Fitting a minibinder to a YfiR family protein

On this YfiR family protein from Comamonadaceae, a 63-residue minibinder covers an exposed strand, nearby acidic side chains and a largely hydrophobic helical patch. The structures here are modeled rather than measured, so every effect on binding is a prediction too.

Target sequence: MGKKTWLMCVCSLVLSGVCGTARADEASVTLQLRRLVAGVIEYSQWPQMKAPLLVCVAGHDALERSLREHPLRSRHGELDIRHVSTTDAGNLDECEVLYVGNLSDAYAENLLRPLVGKPVVTIRQNPTHCSEISFFCIYLYAMPAAFEVNLDLVARSGVRLNPWVLTLAQPDAQKQP

Starting binder: MSREYKVRVRLRFRDPNGRPVFIEFLISDDGFDVRVVNKNIPDEKRRKYEEIAREFLEPALRR

This is the structural model for those sequences.
């Protein structure tokens, strides 16, 4: 009497992580930035909004990759992620959100200045000085974390911000032992 | 008695004369403090701005 042939199923839950302390810091920052982008979208109302919402990313490949690989869900529907090249920015007027990461202040200003008064939520990472040409300036390595909002620019844009957006800079883990 | 702050949020706007005003929220686990950062604002106007900003943000921070 023959034995039946069957497939062996080996289920091995392996967490194959790269063990690197420097990478842990960048991954934590990227998660905070994802939370910021998600919250900006949740807490913003654009005067005219097209589906899908376009999130444009300049100078932050880790954030861009994260948003593409693990798409956010929003109350406004699906999101598209666009790469902004340092050599060809494209039409940034189409963006609902523009994130400007690790770029020089001069180049960041070239991206941001044409958008002043337009309904684009603009976020500038770590500027030398927070200029009046982005909605938000964020300082990722400040202690404590720091966040600036240009309310006059927001008002001129036609985008309405819910005050809850101001809580997005709060870290998730702050419990004491 | 110093409070340990987790986040600093600065709001920038212009007053009717076009001068920049900065209001700073210093957020901790159990609340927040509000202050006008500008050096040359009369104390009465400073307190008015701080009270308005506190009333604006307090409901959001307590939810």
């Amino acid at each position: 009497m023959g034995k039946k042939t069957w497939l062996m199923c080996v289920c091995s839950l392996v967490l194959s992580g790269v063990c690197g302390t420097a990478r842990a810091d960048e991954a934590s920052v990227t998660l905070q930035l994802r939370r910021l982008v998600a919250g900006v979208i949740e807490y913003s109302q654009w005067p005219q909004m097209k589906a899908p919402l376009l999130v444009c990313v300049a100078g932050h490949d880790a954030l861009e990759r994260s948003l593409r690989e693990h798409p956010l869900r929003s109350r406004h529907g699906e999101l598209d992620i666009r790469h902004v090249s340092t050599t060809d920015a494209g039409n940034l007027d189409e963006c609902e959100v523009l994130y400007v990461g690790n770029l020089s202040d001069a180049y960041a200003e070239n991206l941001l200045r044409p958008l002043v008064g337009k309904p684009v939520v603009t976020i500038r990472q770590n500027p030398t000085h927070c200029s009046e040409i982005s909605f938000f300036c964020i300082y990722l390595y400040a202690m404590p974390a720091a966040f600036e909002v240009n309310l006059d620019l927001v008002a001129r844009s036609g985008v309405r911000l819910n005050p809850w957006v101001l809580t997005l800079a709060q870290p998730d883990a702050q419990k004491q032992p | 008695m110093s409070r340990e702050y987790k986040v600093r949020v600065r709001l920038r706007f212009r007053d009717p004369n076009g001068r920049p005003v900065f209001i700073e929220f210093l957020i901790s686990d159990d609340g927040f403090d509000v202050r006008v950062v500008n050096k040359n604002i009369p104390d009465e106007k400073r307190r008015k701005y701080e009270e308005i900003a506190r009333e604006f943000l307090e409901p959001a921070l307590r939810r």

Each candidate mutates the working design, meaning the best binder so far. Mutated residues are always the binder's, and their contact partners are the target's.

Problem: Ser2 has no steady partner, Lys6 grazes the target, and Arg14 forms a salt bridge with Glu132 and a backbone hydrogen bond to Asp152. Could you tell me whether p.Ser2Pro, p.Lys6Leu and p.Arg14Pro together improve affinity?

Solution: No, predicted affinity drops sharply, and no reliable binding arrangement emerges. Proline at 14 lacks both the charge and the backbone NH, which may contribute.

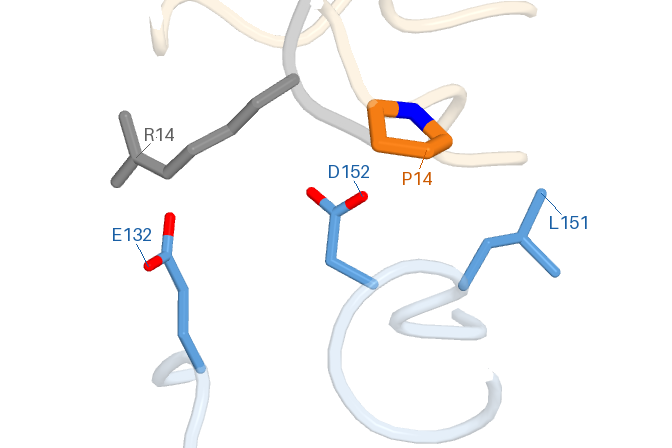
p.Arg14Pro is overlaid on the earlier pose, with the old side chain gray, the new one orange, and target Glu132, Leu151 and Asp152 blue. Only one of the repeated predictions is pictured each time, with dashes for its possible hydrogen bonds; the text follows the consensus of the predictions, so the two can differ.

Problem: Leu57, in the binder's helix, rests on Leu166. Tell me whether p.Leu57Ile affects binding.

Solution: It doesn't appear to in the model. Isoleucine meets the same partner, probably offering similar hydrophobic bulk. Leu57 stays.

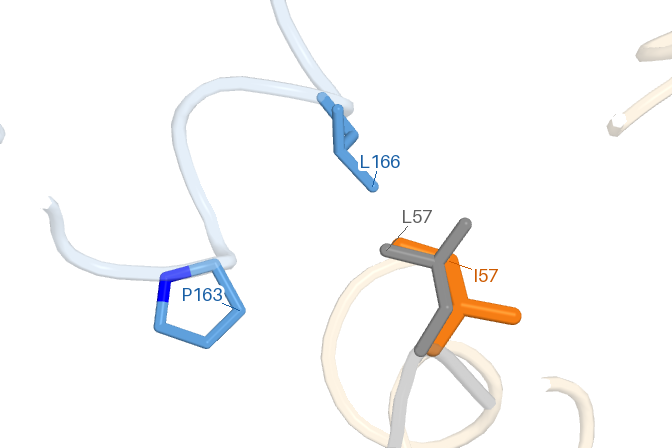
p.Leu57Ile appears with target Pro163 and Leu166.

Problem: Ile27, on the binder's second strand, lies against Gln170. Does p.Ile27Phe strengthen the binder's hold?

Solution: Yes, it strengthens predicted binding and joins the working design. The larger ring reaches Ala169, Gln170 and Pro171, likely covering more surface, while binder Lys6 gains a backbone hydrogen bond with Ala145.

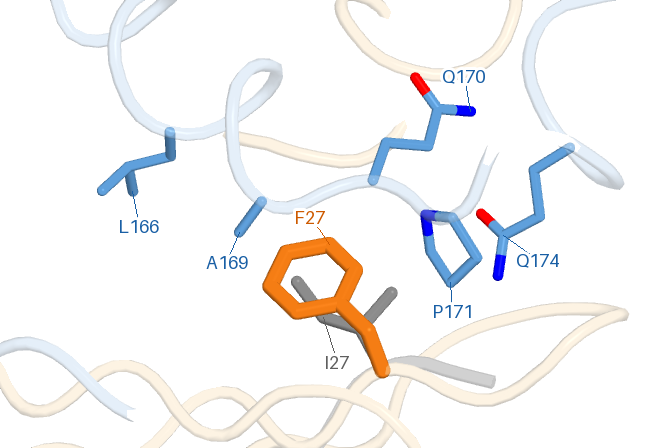
p.Ile27Phe appears with target Ala169, Gln170 and Pro171, the old binder overlaid on the new pose.

Problem: Arg10 and Arg12 pair with the target strand, Arg12 also forms a salt bridge with Glu148, and Phe25 touches Leu166. Would p.Arg10Trp, p.Arg12Glu and p.Phe25Trp help or hurt?

Solution: Hurt, badly, by prediction, leaving no dependable pose. Charge reversal beside target Glu132 and Glu148 is a plausible cause, though either tryptophan could also interfere.

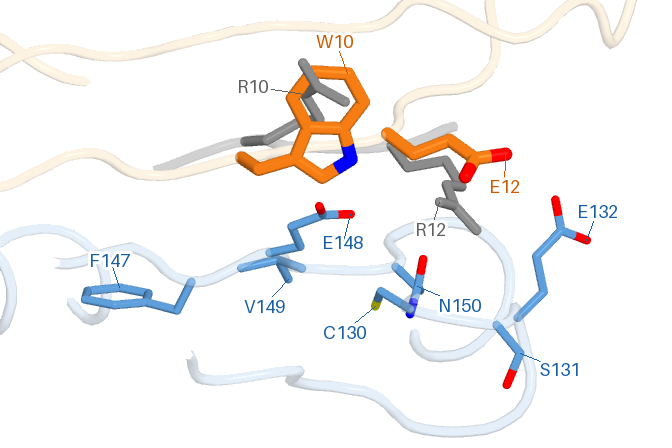
p.Arg12Glu and p.Arg10Trp are overlaid on the earlier pose near target Glu132, Phe147 and Glu148.

Problem: Arg8 makes backbone hydrogen bonds with Ala145 and Phe147, and loop residue Asp29 touches Ala173. If a candidate with p.Arg8Gln and p.Asp29Glu were made, would it lose grip?

Solution: Yes, its grip is expected to loosen. Gln8 keeps the pairing, but Glu29 only skims Ala173 and binder Leu61 loses its hydrogen bond to Gln170. Either mutation could be responsible.

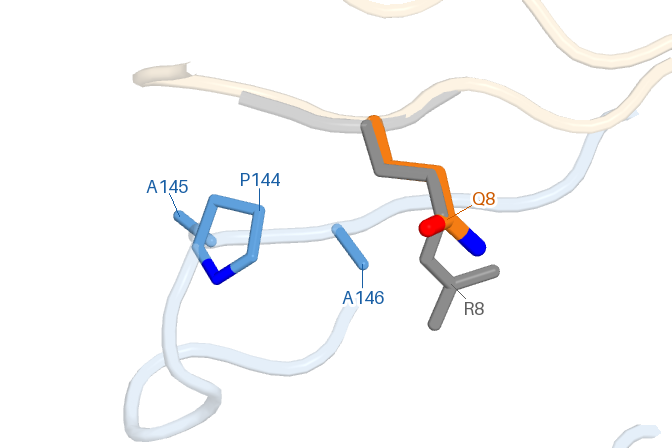
p.Arg8Gln appears with target Pro144, Ala145 and Ala146.

Problem: Phe13, on the binder's first strand, sits against Leu151. I'd be obliged if you could tell me whether p.Phe13Asn improves affinity.

Solution: No, computed affinity falls steeply, and the binder's placement becomes uncertain. This lone mutation suggests that target Leu151 needs hydrophobic cover that a small amide cannot supply.

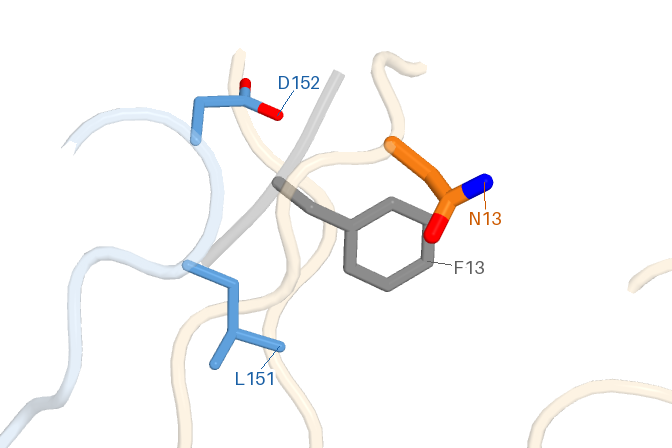
p.Phe13Asn is overlaid on the earlier pose beside target Leu151 and Asp152.

Problem: Lys6 bonds to Ala145 through its backbone and touches Pro171, while helix residue Phe56 meets Pro163. Tell me whether p.Lys6Leu with p.Phe56Trp affects binding.

Solution: Apparently not: predicted binding holds steady, and neither is adopted here. Leu6 keeps both contacts, which seem not to require lysine, and Trp56 only brushes Pro163 and Trp164.

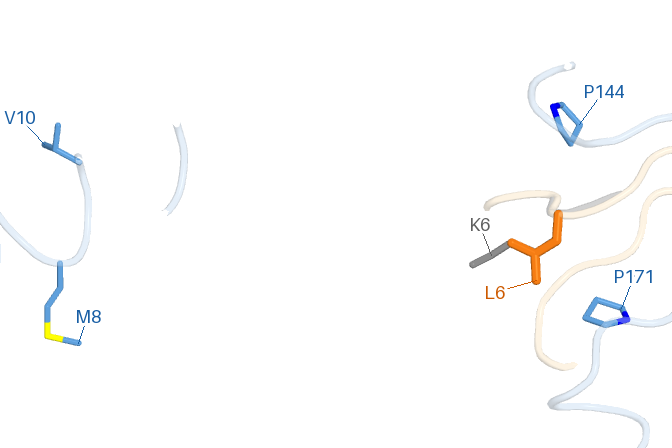
p.Lys6Leu appears with target Pro144 and Pro171.

Problem: Met1 has no lasting contact, and Phe56 rests on Pro163. Does p.Met1Leu with p.Phe56Trp strengthen the hold?

Solution: Yes, modeled binding strengthens, and both are kept. Trp56 spans Pro163 and Leu166, while Leu1 stays free. The broader ring may help, but it brings no gain alongside p.Lys6Leu, so the credit is uncertain.

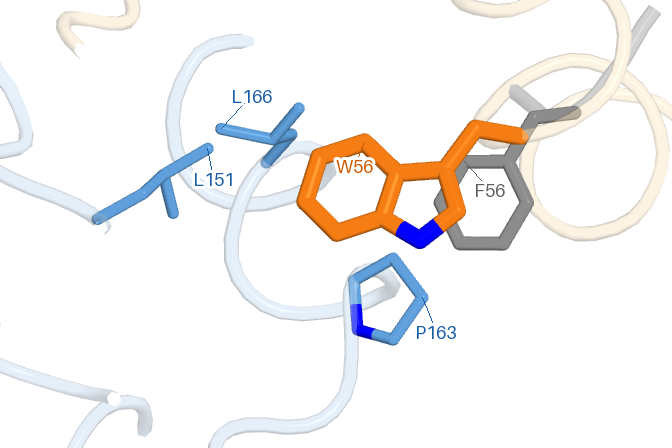
p.Phe56Trp appears with target Leu151, Pro163 and Leu166.

Problem: Near the binder's end, Leu61 touches Thr167 and Gln170, while Pro59 and Arg63 lack steady partners. Would p.Pro59Ser, p.Leu61Pro and p.Arg63Gln help or hurt?

Solution: Help, the prediction says, and all three carry forward. Pro61 makes a backbone hydrogen bond to Asn162, Gln63 grazes Tyr43, and Ser59 stays unengaged. Relocating the proline may reshape the tail favorably.

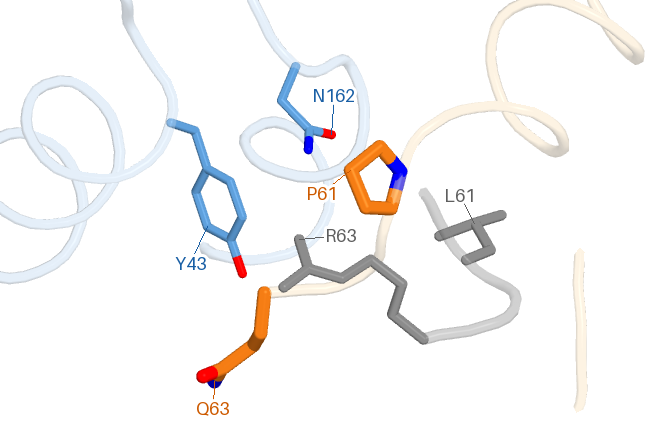
p.Leu61Pro and p.Arg63Gln appear with target Tyr43 and Asn162, the old binder overlaid on the new pose.

Problem: Arg8 pairs with the target strand, and Arg14 forms a salt bridge with Glu132. Would a candidate with p.Arg8Ala and p.Arg14Leu lose grip?

Solution: Yes, its predicted grip loosens greatly. Ala8 loses the backbone pairing, Leu14 reaches Asp152 but gives up the salt bridge, and binder Phe13 leaves Leu151. Both ends of the strand seem to suffer.

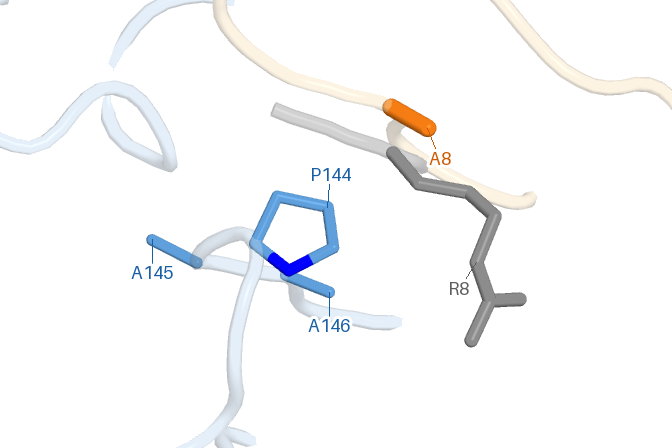
p.Arg8Ala appears with target Pro144, Ala145 and Ala146.

Problem: Tyr5 grazes Pro144, Leu57 nestles against Pro163 and Trp164, and Gln63 brushes Tyr43. Could you tell me whether p.Tyr5Ile, p.Leu57Glu and p.Gln63Thr improve affinity?

Solution: No, predicted affinity plunges. Ile5 settles on Pro144, but Glu57 only skims Leu166, and Thr63 the target's tail. A charge probably suits the hydrophobic patch poorly.

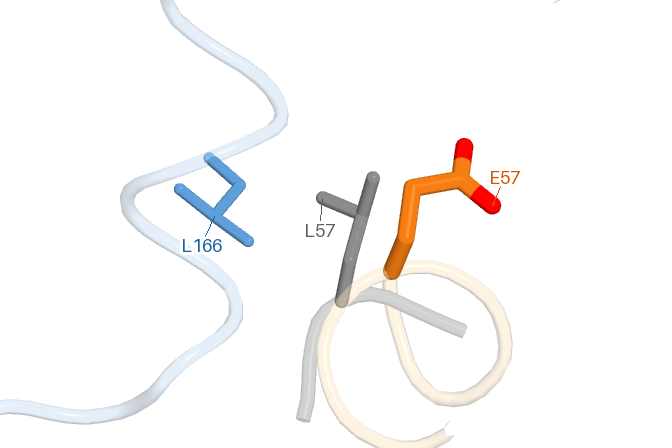
p.Leu57Glu appears with target Leu166, the old binder overlaid on the new pose.

Problem: Glu24, on the second strand, has no steady target contact. Tell me whether p.Glu24Leu affects binding.

Solution: It seems to: modeled binding weakens. Leu24 is equally unengaged, and binder Arg10 even gains a salt bridge with Glu148, so the contacts don't explain the loss.

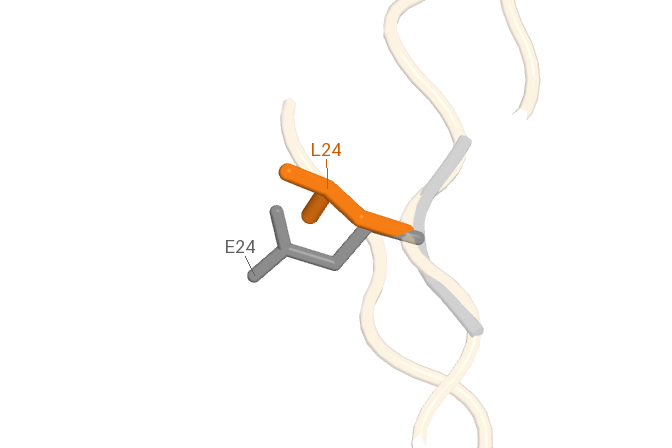
p.Glu24Leu appears with no target residue close enough to draw.

Problem: Arg12 forms salt bridges with Glu132 and Glu148, Phe22 grazes Glu148, and Leu57 meets Pro163 and Trp164. Do p.Arg12Met, p.Phe22Ala and p.Leu57Thr strengthen the hold?

Solution: No, predicted binding gets weaker. Met12 keeps the backbone pairing without the bridges, Ala22 has no partner, and Thr57 merely brushes Leu166. Lost charge and lost packing may both matter.

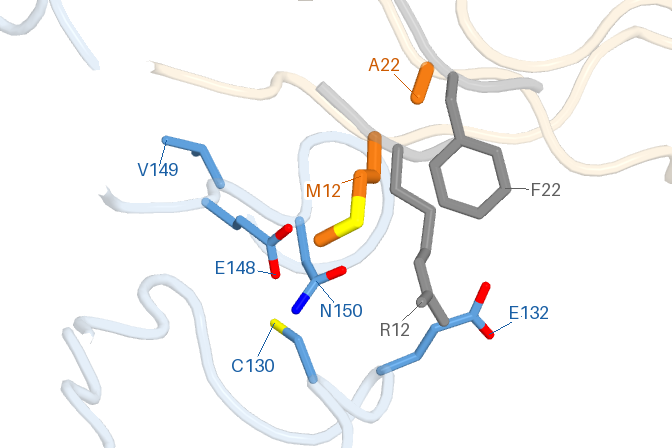
p.Arg12Met and p.Phe22Ala appear with target Cys130, Glu132 and Glu148.

Problem: Strand residues Leu26 and Phe32 lack steady partners, while Pro61 bonds to Asn162. Would p.Leu26Ala, p.Phe32Tyr and p.Pro61Glu help or hurt?

Solution: Hurt, in the model. Glu61 loses that bond and only grazes Trp164, from which binder Leu57 detaches. The tail may need proline's rigidity, though the strand mutations could also disturb the fold.

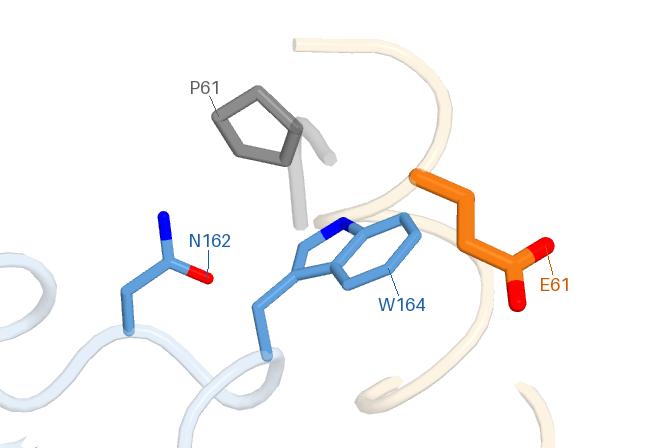
p.Pro61Glu appears with target Asn162 and Trp164.

Problem: Arg8 pairs with the target strand, Arg12 and Arg14 both form salt bridges with Glu132, and Arg12 adds one with Glu148. Would a candidate with p.Arg8Lys, p.Arg12Gln and p.Arg14Met lose grip?

Solution: Yes, its computed grip loosens drastically. The backbone bonds survive and Gln12 hydrogen-bonds to Glu132, but these salt bridges vanish and binder Phe13 leaves Leu151. Backbone pairing alone seems insufficient.

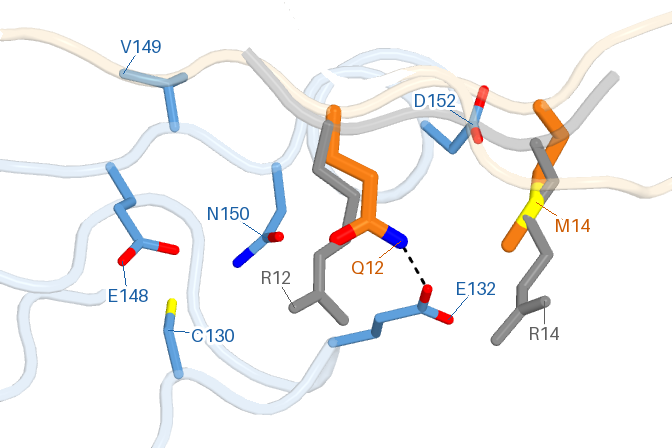
p.Arg12Gln and p.Arg14Met appear with target Glu132, Glu148 and Asp152.

Problem: Lys6 touches Gln170, Arg8 pairs with Ala145 and Phe147, and Pro61 bonds to Asn162. Please tell me whether p.Lys6Leu, p.Arg8Ser and p.Pro61Glu improve affinity.

Solution: No, predicted affinity drops heavily. Ser8 keeps the pairing, but Leu6 leaves Gln170, Glu61 shifts to Trp164, and binder Leu57 loses Pro163. A poorer fit on the helical patch may contribute.

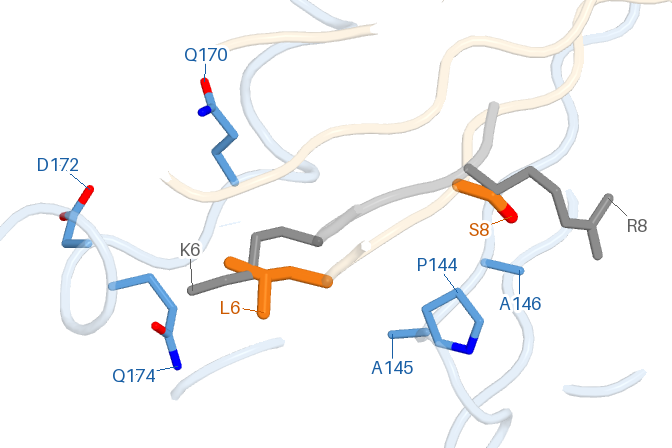
p.Arg8Ser and p.Lys6Leu appear with target Pro144, Ala145 and Gln170.

Problem: Val9, on the first strand, contacts Phe147 and Leu166, and Phe22 skims Glu148. Tell me whether p.Val9Pro with p.Phe22Leu affects binding.

Solution: It seems to: predicted binding improves, and both are kept. Pro9 lies against Leu166, Ala169 and Gln170, while Leu22 still only skims Glu148. Proline probably fits because its neighbors supply the backbone bonds to the target, though neither mutation is tested alone.

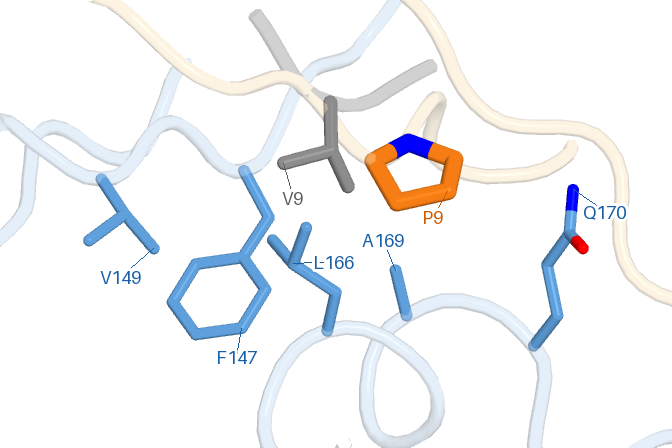
p.Val9Pro appears with target Phe147, Leu166, Ala169 and Gln170.

This last candidate is the best overall and is predicted to bind far better than the start. It carries p.Met1Leu, p.Val9Pro, p.Phe22Leu, p.Ile27Phe, p.Phe56Trp, p.Pro59Ser, p.Leu61Pro and p.Arg63Gln.

Final binder: LSREYKVRPRLRFRDPNGRPVLIEFLFSDDGFDVRVVNKNIPDEKRRKYEEIAREWLESAPRQ

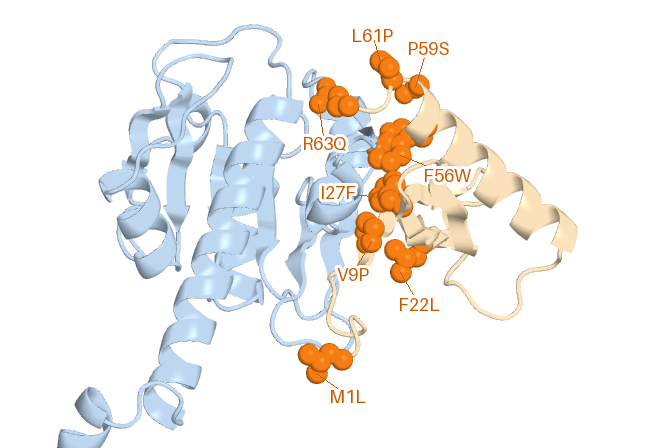
The final complex shows the target in pale blue and the binder in pale orange, with mutated side chains as orange spheres.

The predictions favor a binder strand whose positions 8, 10 and 12 pair with the target backbone from Ala145 to Leu151, with arginines at 10, 12 and 14 facing target Glu148 and Glu132. Arginine is also the safest choice at 8, although its replacements all come with other mutations.

They also favor hydrophobic cover: binder Phe13 on target Leu151, and an aromatic ring at 27 on the helical patch, both supported by single mutations. Leucine or isoleucine suits binder position 57, while Pro9, Trp56 and Pro61 belong to favorable combinations. The predictions argue against neutralizing or reversing the strand's positive charges, placing polar side chains at 13 or 57 or glutamate at 61, and assuming that a residue outside the interface, such as binder Glu24, is free to change.